# Side-chain swaps in a minibinder against a DUF86 protein

The target is a DUF86 domain-containing protein, and the sequence used here may be just one domain of it. The site spans two helical stretches and the loop between them, where methionine, leucine, valine and tryptophan side chains lie among arginines and acidic residues.

Target sequence: MRINRYKEKIEYILEALNEIPPEPEKPIEISGTFYNLLTAIEAAMDIAAMLVKDLGKRVEDDYSNIDILAEIGVIDNKLAEMLKMCNGLRNWLVHRYNRIDTRLVLESVEEVRETLTKYIEKVERVLDEIES

Starting minibinder, 89 residues: RKKKHKKSKGGSKLAKLNIIFYAIEVLDNGMSADAMDDLLAFVEKSADADDLDNAIDATEEVGEEWDYDPADVEEIVDALEVLLDKKEQ

Here is the predicted structure of the unmutated complex.
């Protein structure tokens, strides 16, 4: 297991969330917000796939990997559902960029931040347990 | 037929957004049964009444704004309203 790869992904998430302006108004600020949400969520899904593999399970799609993490006890069911909703936002940003309501995405930012922050805490706890 | 939904401060913004995304998938895939099943399964498992109430209003707005067939939008909204009634019991 490469703990440094996890720490790099965690740092990436935290930096992306930190770059989101509090009240985006200009087009560049809105585009930057979407980019940082997308990349933070992608890094979170990468961590899920890495944990599934490192904990001896078969890596699957992002939704299934989250369910596997809940099944093996890394995260609880409520956090798993919130992470899957974050992945839903990521899919919308990637596949439906011409069908995105900016207001809906911006309203979701704080829930994404809260969800990913809780997730990082759970991941760090698992990494500490493995190292000990 | 009363369509008025009480506006609420509660509910998950992510849940609302995901319901709308699933609804768009139904509309863009020709009202397929598989896409409809995915929408309804998500709503039953993951959304409360406030989420669903907010998402119904937003689905109607998106349907009009992006020129989706009003009959298709109405079919989706009717199905969501059945689930909303169940959650409010």
């Amino acid at each position: 297991m490469r703990i440094n790869r996890y720490k790099e992904k965690i740092e990436y998430i935290l930096e992306a969330l930190n770059e989101i302006p509090p009240e985006p108004e200009k087009p560049i600020e809105i585009s930057g917000t979407f980019y940082n949400l997308l990349t933070a969520i992608e890094a979170a899904m990468d961590i899920a796939a890495m944990l599934v593999k490192d904990l001896g399970k078969r890596v699957e799609d992002d939704y299934s990997n989250i369910d596997i993490l809940a099944e093996i006890g890394v995260i609880d069911n409520k956090l798993a559902e919130m992470l899957k909703m974050c992945n839903g936002l990521r899919n919308w940003l990637v596949h439906r960029y011409n069908r995105i309501d900016t207001r809906l995405v911006l309203e979701s930012v704080e829930e994404v931040r809260e969800t990913l922050t809780k997730y990082i805490e759970k991941v760090e706890r698992v990494l500490d347990e493995i190292e000990s | 037929r009363k369509k008025k939904h009480k506006k609420s401060k509660g509910g998950s913004k992510l849940a609302k957004l995901n319901i709308i995304f699933y609804a768009i998938e139904v509309l863009d895939n020709g009202m397929s049964a598989d896409a409809m099943d995915d929408l309804l399964a998500f709503v039953e498992k993951s959304a409360d009444a406030d989420d669903l109430d907010n998402a119904i209003d937003a689905t109607e707005e998106v349907g009009e704004e992006w020129d989706y067939d009003p009959a298709d939008v109405e079919e989706i909204v009717d199905a969501l309203e059945v689930l909303l009634d169940k959650k409010e019991q």

The binder meets the site mainly through its first helix, with further contacts from the second and third. All structures and outcomes here are computed predictions, judged at the interface, and none is measured. Each mutant is compared with the parent sequence, meaning the best design up to that point. Swaps are always in the binder, and every residue mentioned with a number above 80 is the target's.

## Mutant 1

We begin with glutamine in place of Phe21, a first-helix residue that rests against the target's Trp92. The modelled interaction is essentially unchanged, and the parent sequence stays. Glutamine also lies against Trp92, so that contact does not seem to require an aromatic ring.

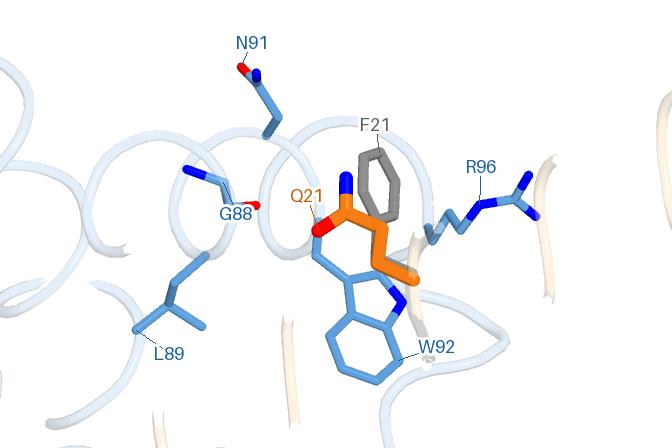
Glutamine (orange) in place of Phe21 (gray), with target residues including Asn91, Trp92 and Arg96 in blue. The close-ups each come from a single predicted structure, whose polar contacts are dashed; the text counts only contacts that most of the models share.

## Mutant 2

This mutant has methionine in place of Asn18 and leucine in place of Phe21. Asn18 touches the target's Met85 and hydrogen-bonds to its backbone, a helical turn from where Phe21 meets Trp92. The modelled interaction holds about level, so neither swap is kept. Met18 lies along Met85, Gly88 and Leu89 while Leu21 stays on Trp92, and the added nonpolar contact may offset the lost hydrogen bond.

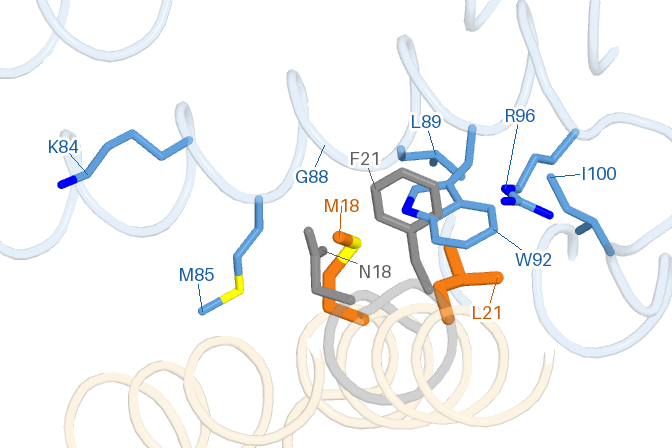
Methionine in place of Asn18 and leucine in place of Phe21, beside target Met85, Gly88, Leu89 and Trp92.

## Mutant 3

Valine goes in place of both Lys16 and Ile20 on the first helix. The lysine forms a salt bridge with the target's Glu107, and the isoleucine contacts Trp92 and Leu104. The modelled interaction gets stronger, making this the parent sequence.

Val16 only grazes Leu104, while Val20 keeps the isoleucine's partners. On the binder's third helix, Trp66 gains contact with Ile100, and Glu65 no longer sits near the like-charged Asp101. A small resettling of the binder may explain the gain, but neither swap can be credited alone.

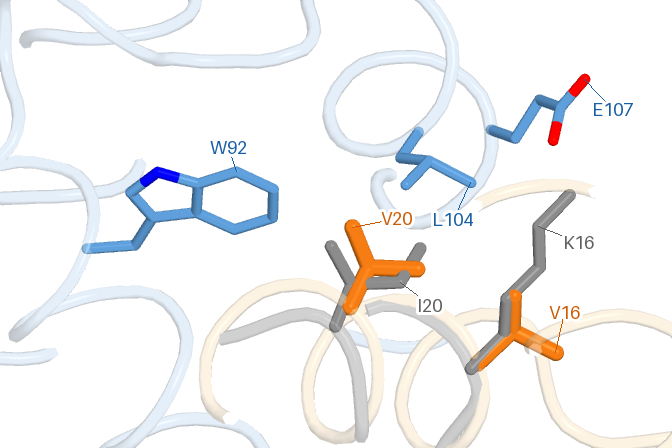
Valines in place of Lys16 and Ile20, with target Trp92, Leu104 and Glu107.

## Mutant 4

Next come isoleucine in place of Phe21, which now touches Asn91 and Trp92, and tryptophan in place of Glu25, the first-helix salt-bridge partner of Arg96. Together they weaken the modelled interaction and are dropped. Ile21 reaches Trp92 and Ile100, but Trp25 finds no lasting partner, and the binder's Leu17 and Val20 come off Trp92. Losing the charge pair is a plausible cost, even though the binder's Asp28 gains one with Arg99.

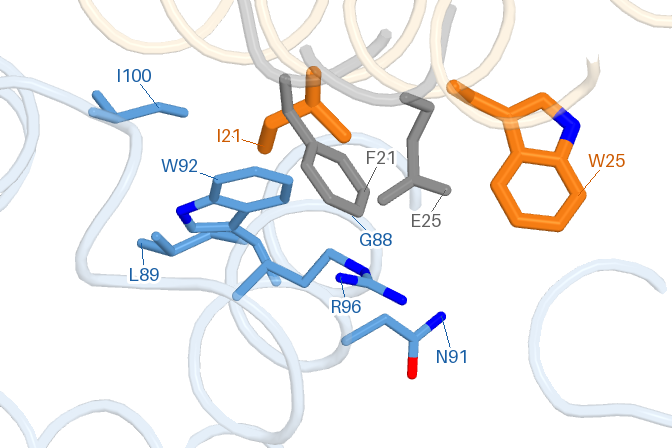
Isoleucine in place of Phe21 and tryptophan in place of Glu25, near target Trp92, Arg96 and Ile100.

## Mutant 5

Glutamine in place of Phe21 is tried on the valine-bearing parent sequence, removing the ring that meets Asn91 and Trp92. The modelled interaction comes out stronger, and the swap is carried forward.

Gln21 lies against Trp92 and Ile100 and hydrogen-bonds to the backbone of Arg99 and Asp101 in the target's loop. Trp92 trades its contacts with the binder's Leu17 and Val20 for contact with Tyr22 and a hydrogen bond with Asn18. An amide can both donate and accept hydrogen bonds, which suits exposed loop backbone. Since the same swap is neutral in mutant 1, one or both valines presumably help bring it within reach.

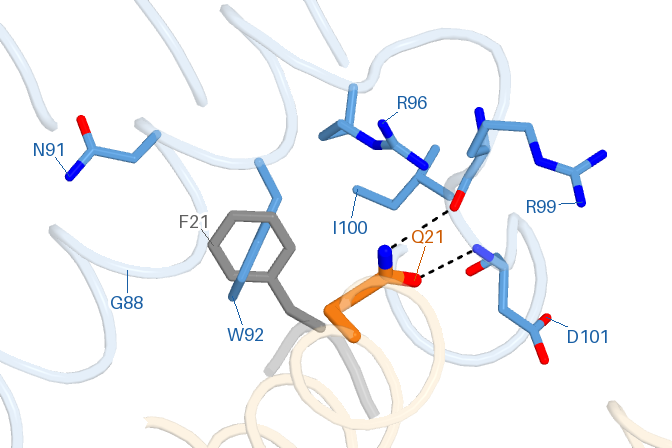
Glutamine in place of Phe21, with target Trp92, Arg99, Ile100 and Asp101.

## Mutant 6

Here we have phenylalanine in place of Leu14 and valine in place of the loop-binding Gln21. Leu14, early in the first helix, nestles among the target's Met85, Leu89, Ser108, Glu111 and Val112. The modelled interaction becomes far weaker, and both swaps are discarded. The binder can no longer be placed reliably. The ring may crowd the leucine's pocket, and valine cannot make glutamine's side-chain hydrogen bonds, but the effects cannot be separated.

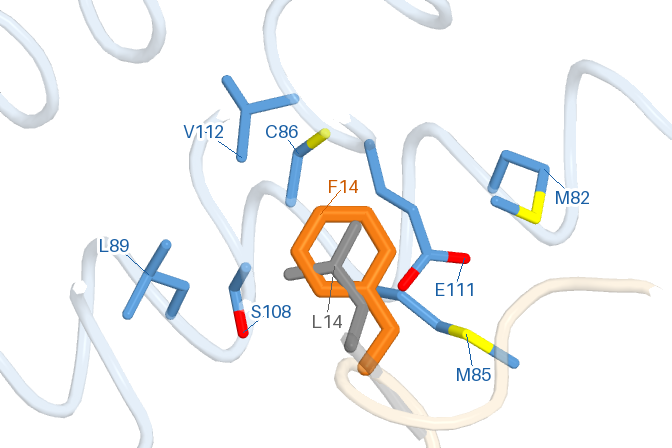
Phenylalanine in place of Leu14, with target Met85, Leu89, Ser108 and Val112.

## Mutant 7

Asparagine goes in place of Leu14 in that pocket, with phenylalanine in place of neighbouring Ala15, which touches Met85. The result is a much weaker modelled interaction, so the parent sequence stands. No trustworthy arrangement of the complex emerges. Burying an amide among nonpolar groups could be responsible, as could extra bulk against Met85.

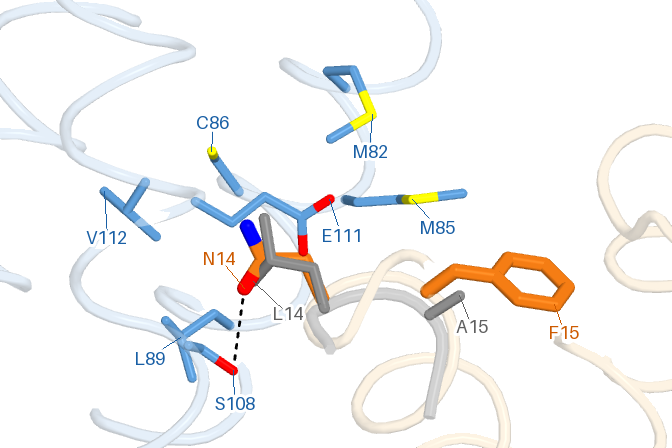
Asparagine in place of Leu14 and phenylalanine in place of Ala15, with target Met82, Met85, Leu89 and Val112.

## Mutant 8

The single swap is histidine in place of Lys13, which begins the first helix and lies along the target's Glu107 and Ser108. The modelled interaction weakens, and lysine stays. Histidine keeps those contacts and the backbone hydrogen bonds to Ser108 and Glu111, so local contacts do not explain the result. Lysine's fuller positive charge may suit the nearby glutamates, and farther off, the binder's Glu25 loses its packing against Trp92 and Arg96.

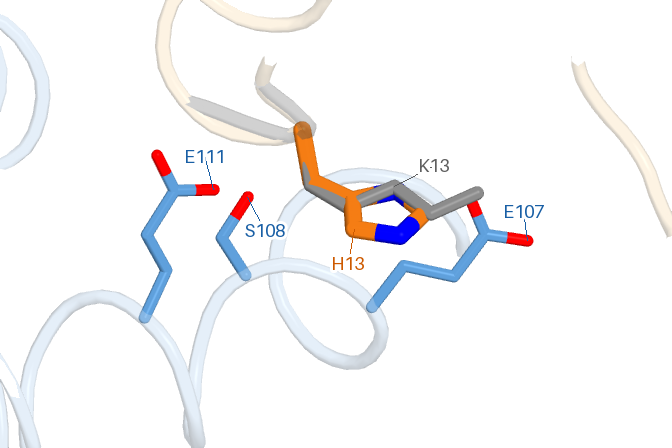
Histidine in place of Lys13, beside target Glu107, Ser108 and Glu111.

## Mutant 9

This one pairs isoleucine in place of Val20, which touches Leu104, with alanine in place of Trp66, which covers Arg99, Ile100 and Asp101 from the third helix. The modelled interaction weakens sharply, and neither is retained. Ala66 hardly reaches Arg99, Ile20 meets Trp92, and the binder's Asn18 loses its hydrogen bond to that ring. Uncovering the target's loop and shifting the first helix could both contribute.

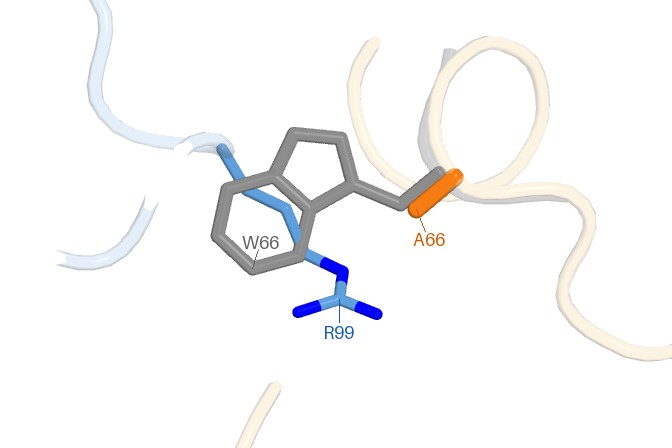
Alanine in place of Trp66 near target Arg99, with the old binder laid onto the new pose.

## Mutant 10

Leucine in place of Glu65 changes a third-helix residue that now forms a salt bridge with the target's Arg103. A weaker modelled interaction follows, so glutamate is kept. Leu65 rests against Asp101, and the binder's Asn18 and Glu25 lose contacts with Trp92. A hydrocarbon side chain is probably a poor exchange for a charge pair on this polar patch.

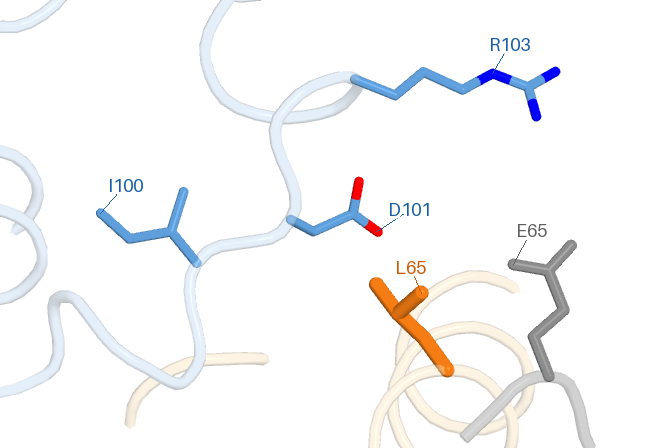
Leucine in place of Glu65, with target Ile100, Asp101 and Arg103.

## Mutant 11

The swaps are alanine in place of Ser12, which hydrogen-bonds to Glu111 from the loop before the first helix, and phenylalanine in place of Glu61, which brushes Arg103 from the third. The modelled interaction is far weaker, leaving the parent sequence as it is. Ala12 bonds to Glu111 only through its backbone, and Phe61 makes no stable contact with the target. The cost may lie in the missing hydroxyl, the missing negative charge near Arg103, or both.

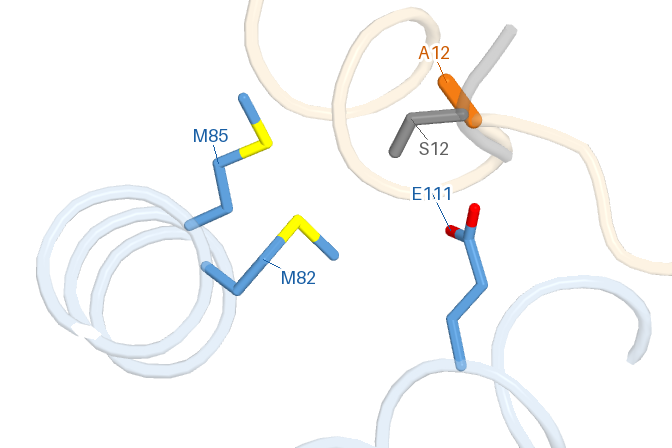
Alanine in place of Ser12, with target Met82, Met85 and Glu111.

## Mutant 12

Lysine goes in place of the pocket residue Leu14, and glutamine in place of Asp28, which pairs with Arg96 and Arg99 from the far end of the first helix. These weaken the modelled interaction greatly and are set aside. The binder's position is too uncertain to read contacts from. Burying a charge and giving up salt bridges would each be expected to hurt.

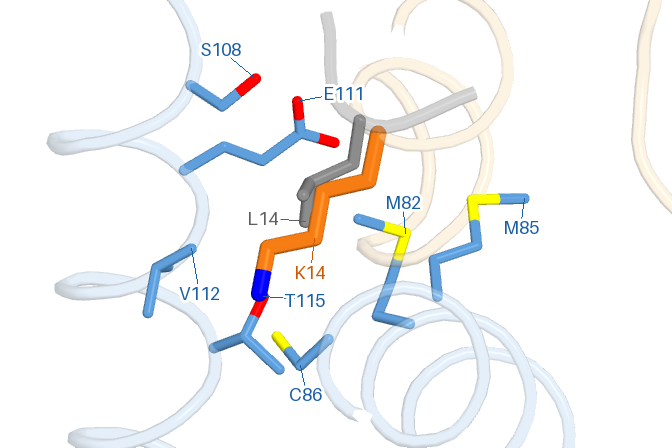
Lysine in place of Leu14, laid onto the earlier design's pose among target Met85, Ser108, Glu111 and Val112.

## Mutant 13

Now lysine goes in place of Val16, which only skims Leu104, and isoleucine in place of Leu52, a third-helix residue without a consistent target partner. The modelled interaction strengthens, and both swaps enter the parent sequence. Lys16 lies against Leu104 and restores the salt bridge to Glu107, while Ile52 stays off the target. Lysine is the likelier cause, which hints that Val20 is the useful swap in mutant 3, though neither is tested alone.

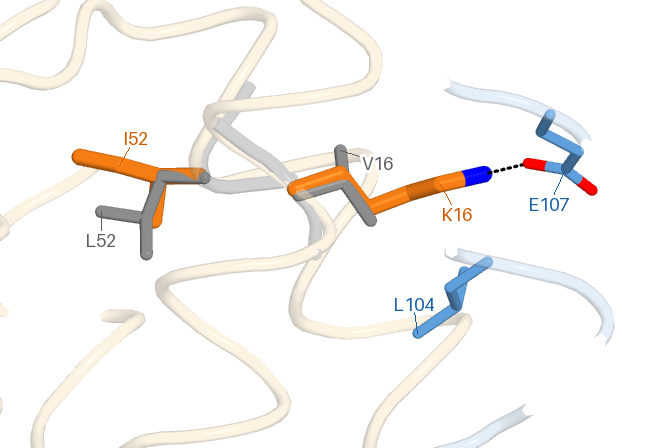
Lysine in place of Val16 and isoleucine in place of Leu52, with target Leu104 and Glu107.

## Mutant 14

This mutant carries valine in place of Ala15, next to Met85, and leucine in place of Gln21, which contacts Trp92 and the target's loop. The modelled interaction gets weaker, and the pair is dropped. Val15 still touches Met85 and Leu21 still touches Trp92, but position 21 loses Ile100 and its hydrogen bonds to the loop. That loss is a likely reason, although the larger residue at 15 may share the blame.

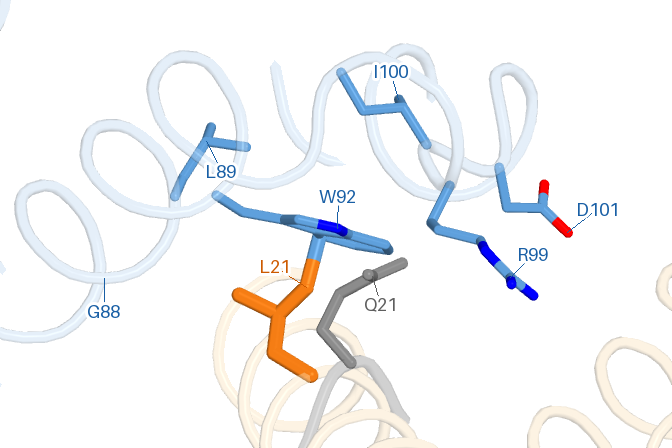
Leucine in place of Gln21, with target Trp92, Arg99, Ile100 and Asp101.

## Mutant 15

Tryptophan in place of Leu14 is the only swap, in the pocket lined by Met85, Leu89 and Val112. It leaves the modelled interaction far weaker, so leucine remains. The prediction gives no dependable placement of the binder, probably because the indole is too large for the pocket. Here a change at position 14 is enough by itself to upset the predicted complex.

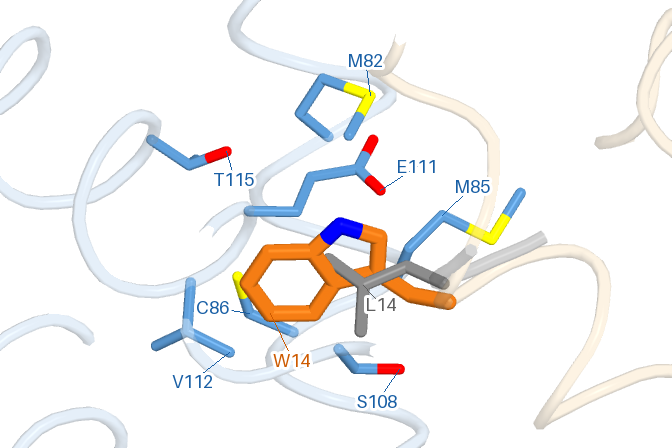
Tryptophan in place of Leu14, with target Met82, Met85, Cys86 and Val112.

## Mutant 16

Arginine goes in place of Trp66, whose ring spans the target's Arg99, Ile100 and Asp101. The modelled interaction stays much the same, and the parent sequence is kept. Arg66 hydrogen-bonds to the backbone of Arg99 but also approaches its positive charge, and the binder's Gln21 loses its own bond there. The new bond may offset the losses, and an aromatic ring appears not to be essential.

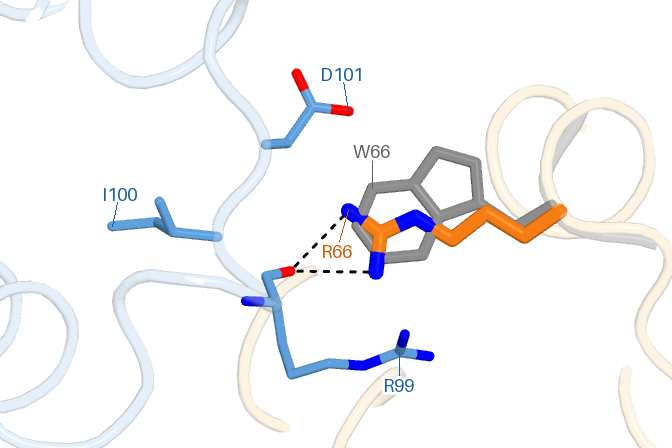
Arginine in place of Trp66, beside target Arg99, Ile100 and Asp101.

## The best design

Mutant 13 is the best overall: RKKKHKKSKGGSKLAKLNIVQYAIEVLDNGMSADAMDDLLAFVEKSADADDIDNAIDATEEVGEEWDYDPADVEEIVDALEVLLDKKEQ

It differs from the start by valine in place of Ile20, glutamine in place of Phe21 and isoleucine in place of Leu52. Its modelled interaction is far stronger than the starting design's, and its interface is predicted with confidence.

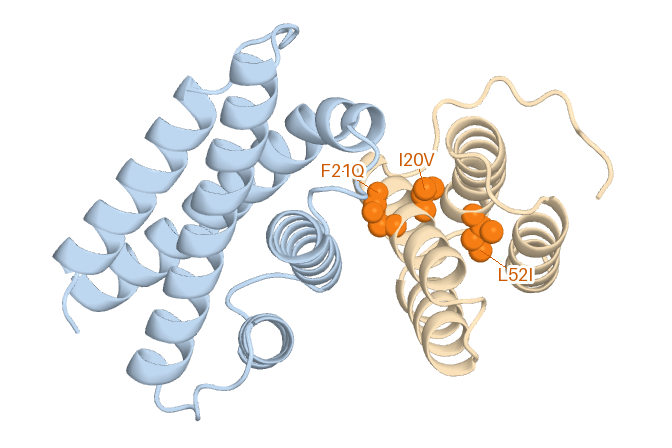
The whole final complex, with the target pale blue, the binder pale orange and side chains that differ from the start as orange spheres.

## What this target wants from a binder

The predictions favor a helix anchored by leucine at binder position 14, among the target's Met85, Leu89 and Val112. Every mutant with an aromatic, polar or charged residue there fares far worse, although only tryptophan is tested alone. Farther along, they favor glutamine at 21 to hydrogen-bond with the target's loop backbone, accompanied by a compact valine at 20 against Leu104. The glutamine's benefit depends on its neighbours.

Around that core, the predictions favor complementary polar groups: serine at 12 for Glu111, lysines at 13 and 16 near Glu107, and acidic residues at 25, 28 and 65 facing Arg96, Arg99 and Arg103. Of these, only 13 and 65 are isolated by single swaps. Position 66 accepts either tryptophan or arginine, both long enough to reach the loop. The changes to avoid are replacing Leu14, trading salt bridges or the Gln21 amide for hydrophobic side chains, and probably cutting position 66 back to alanine.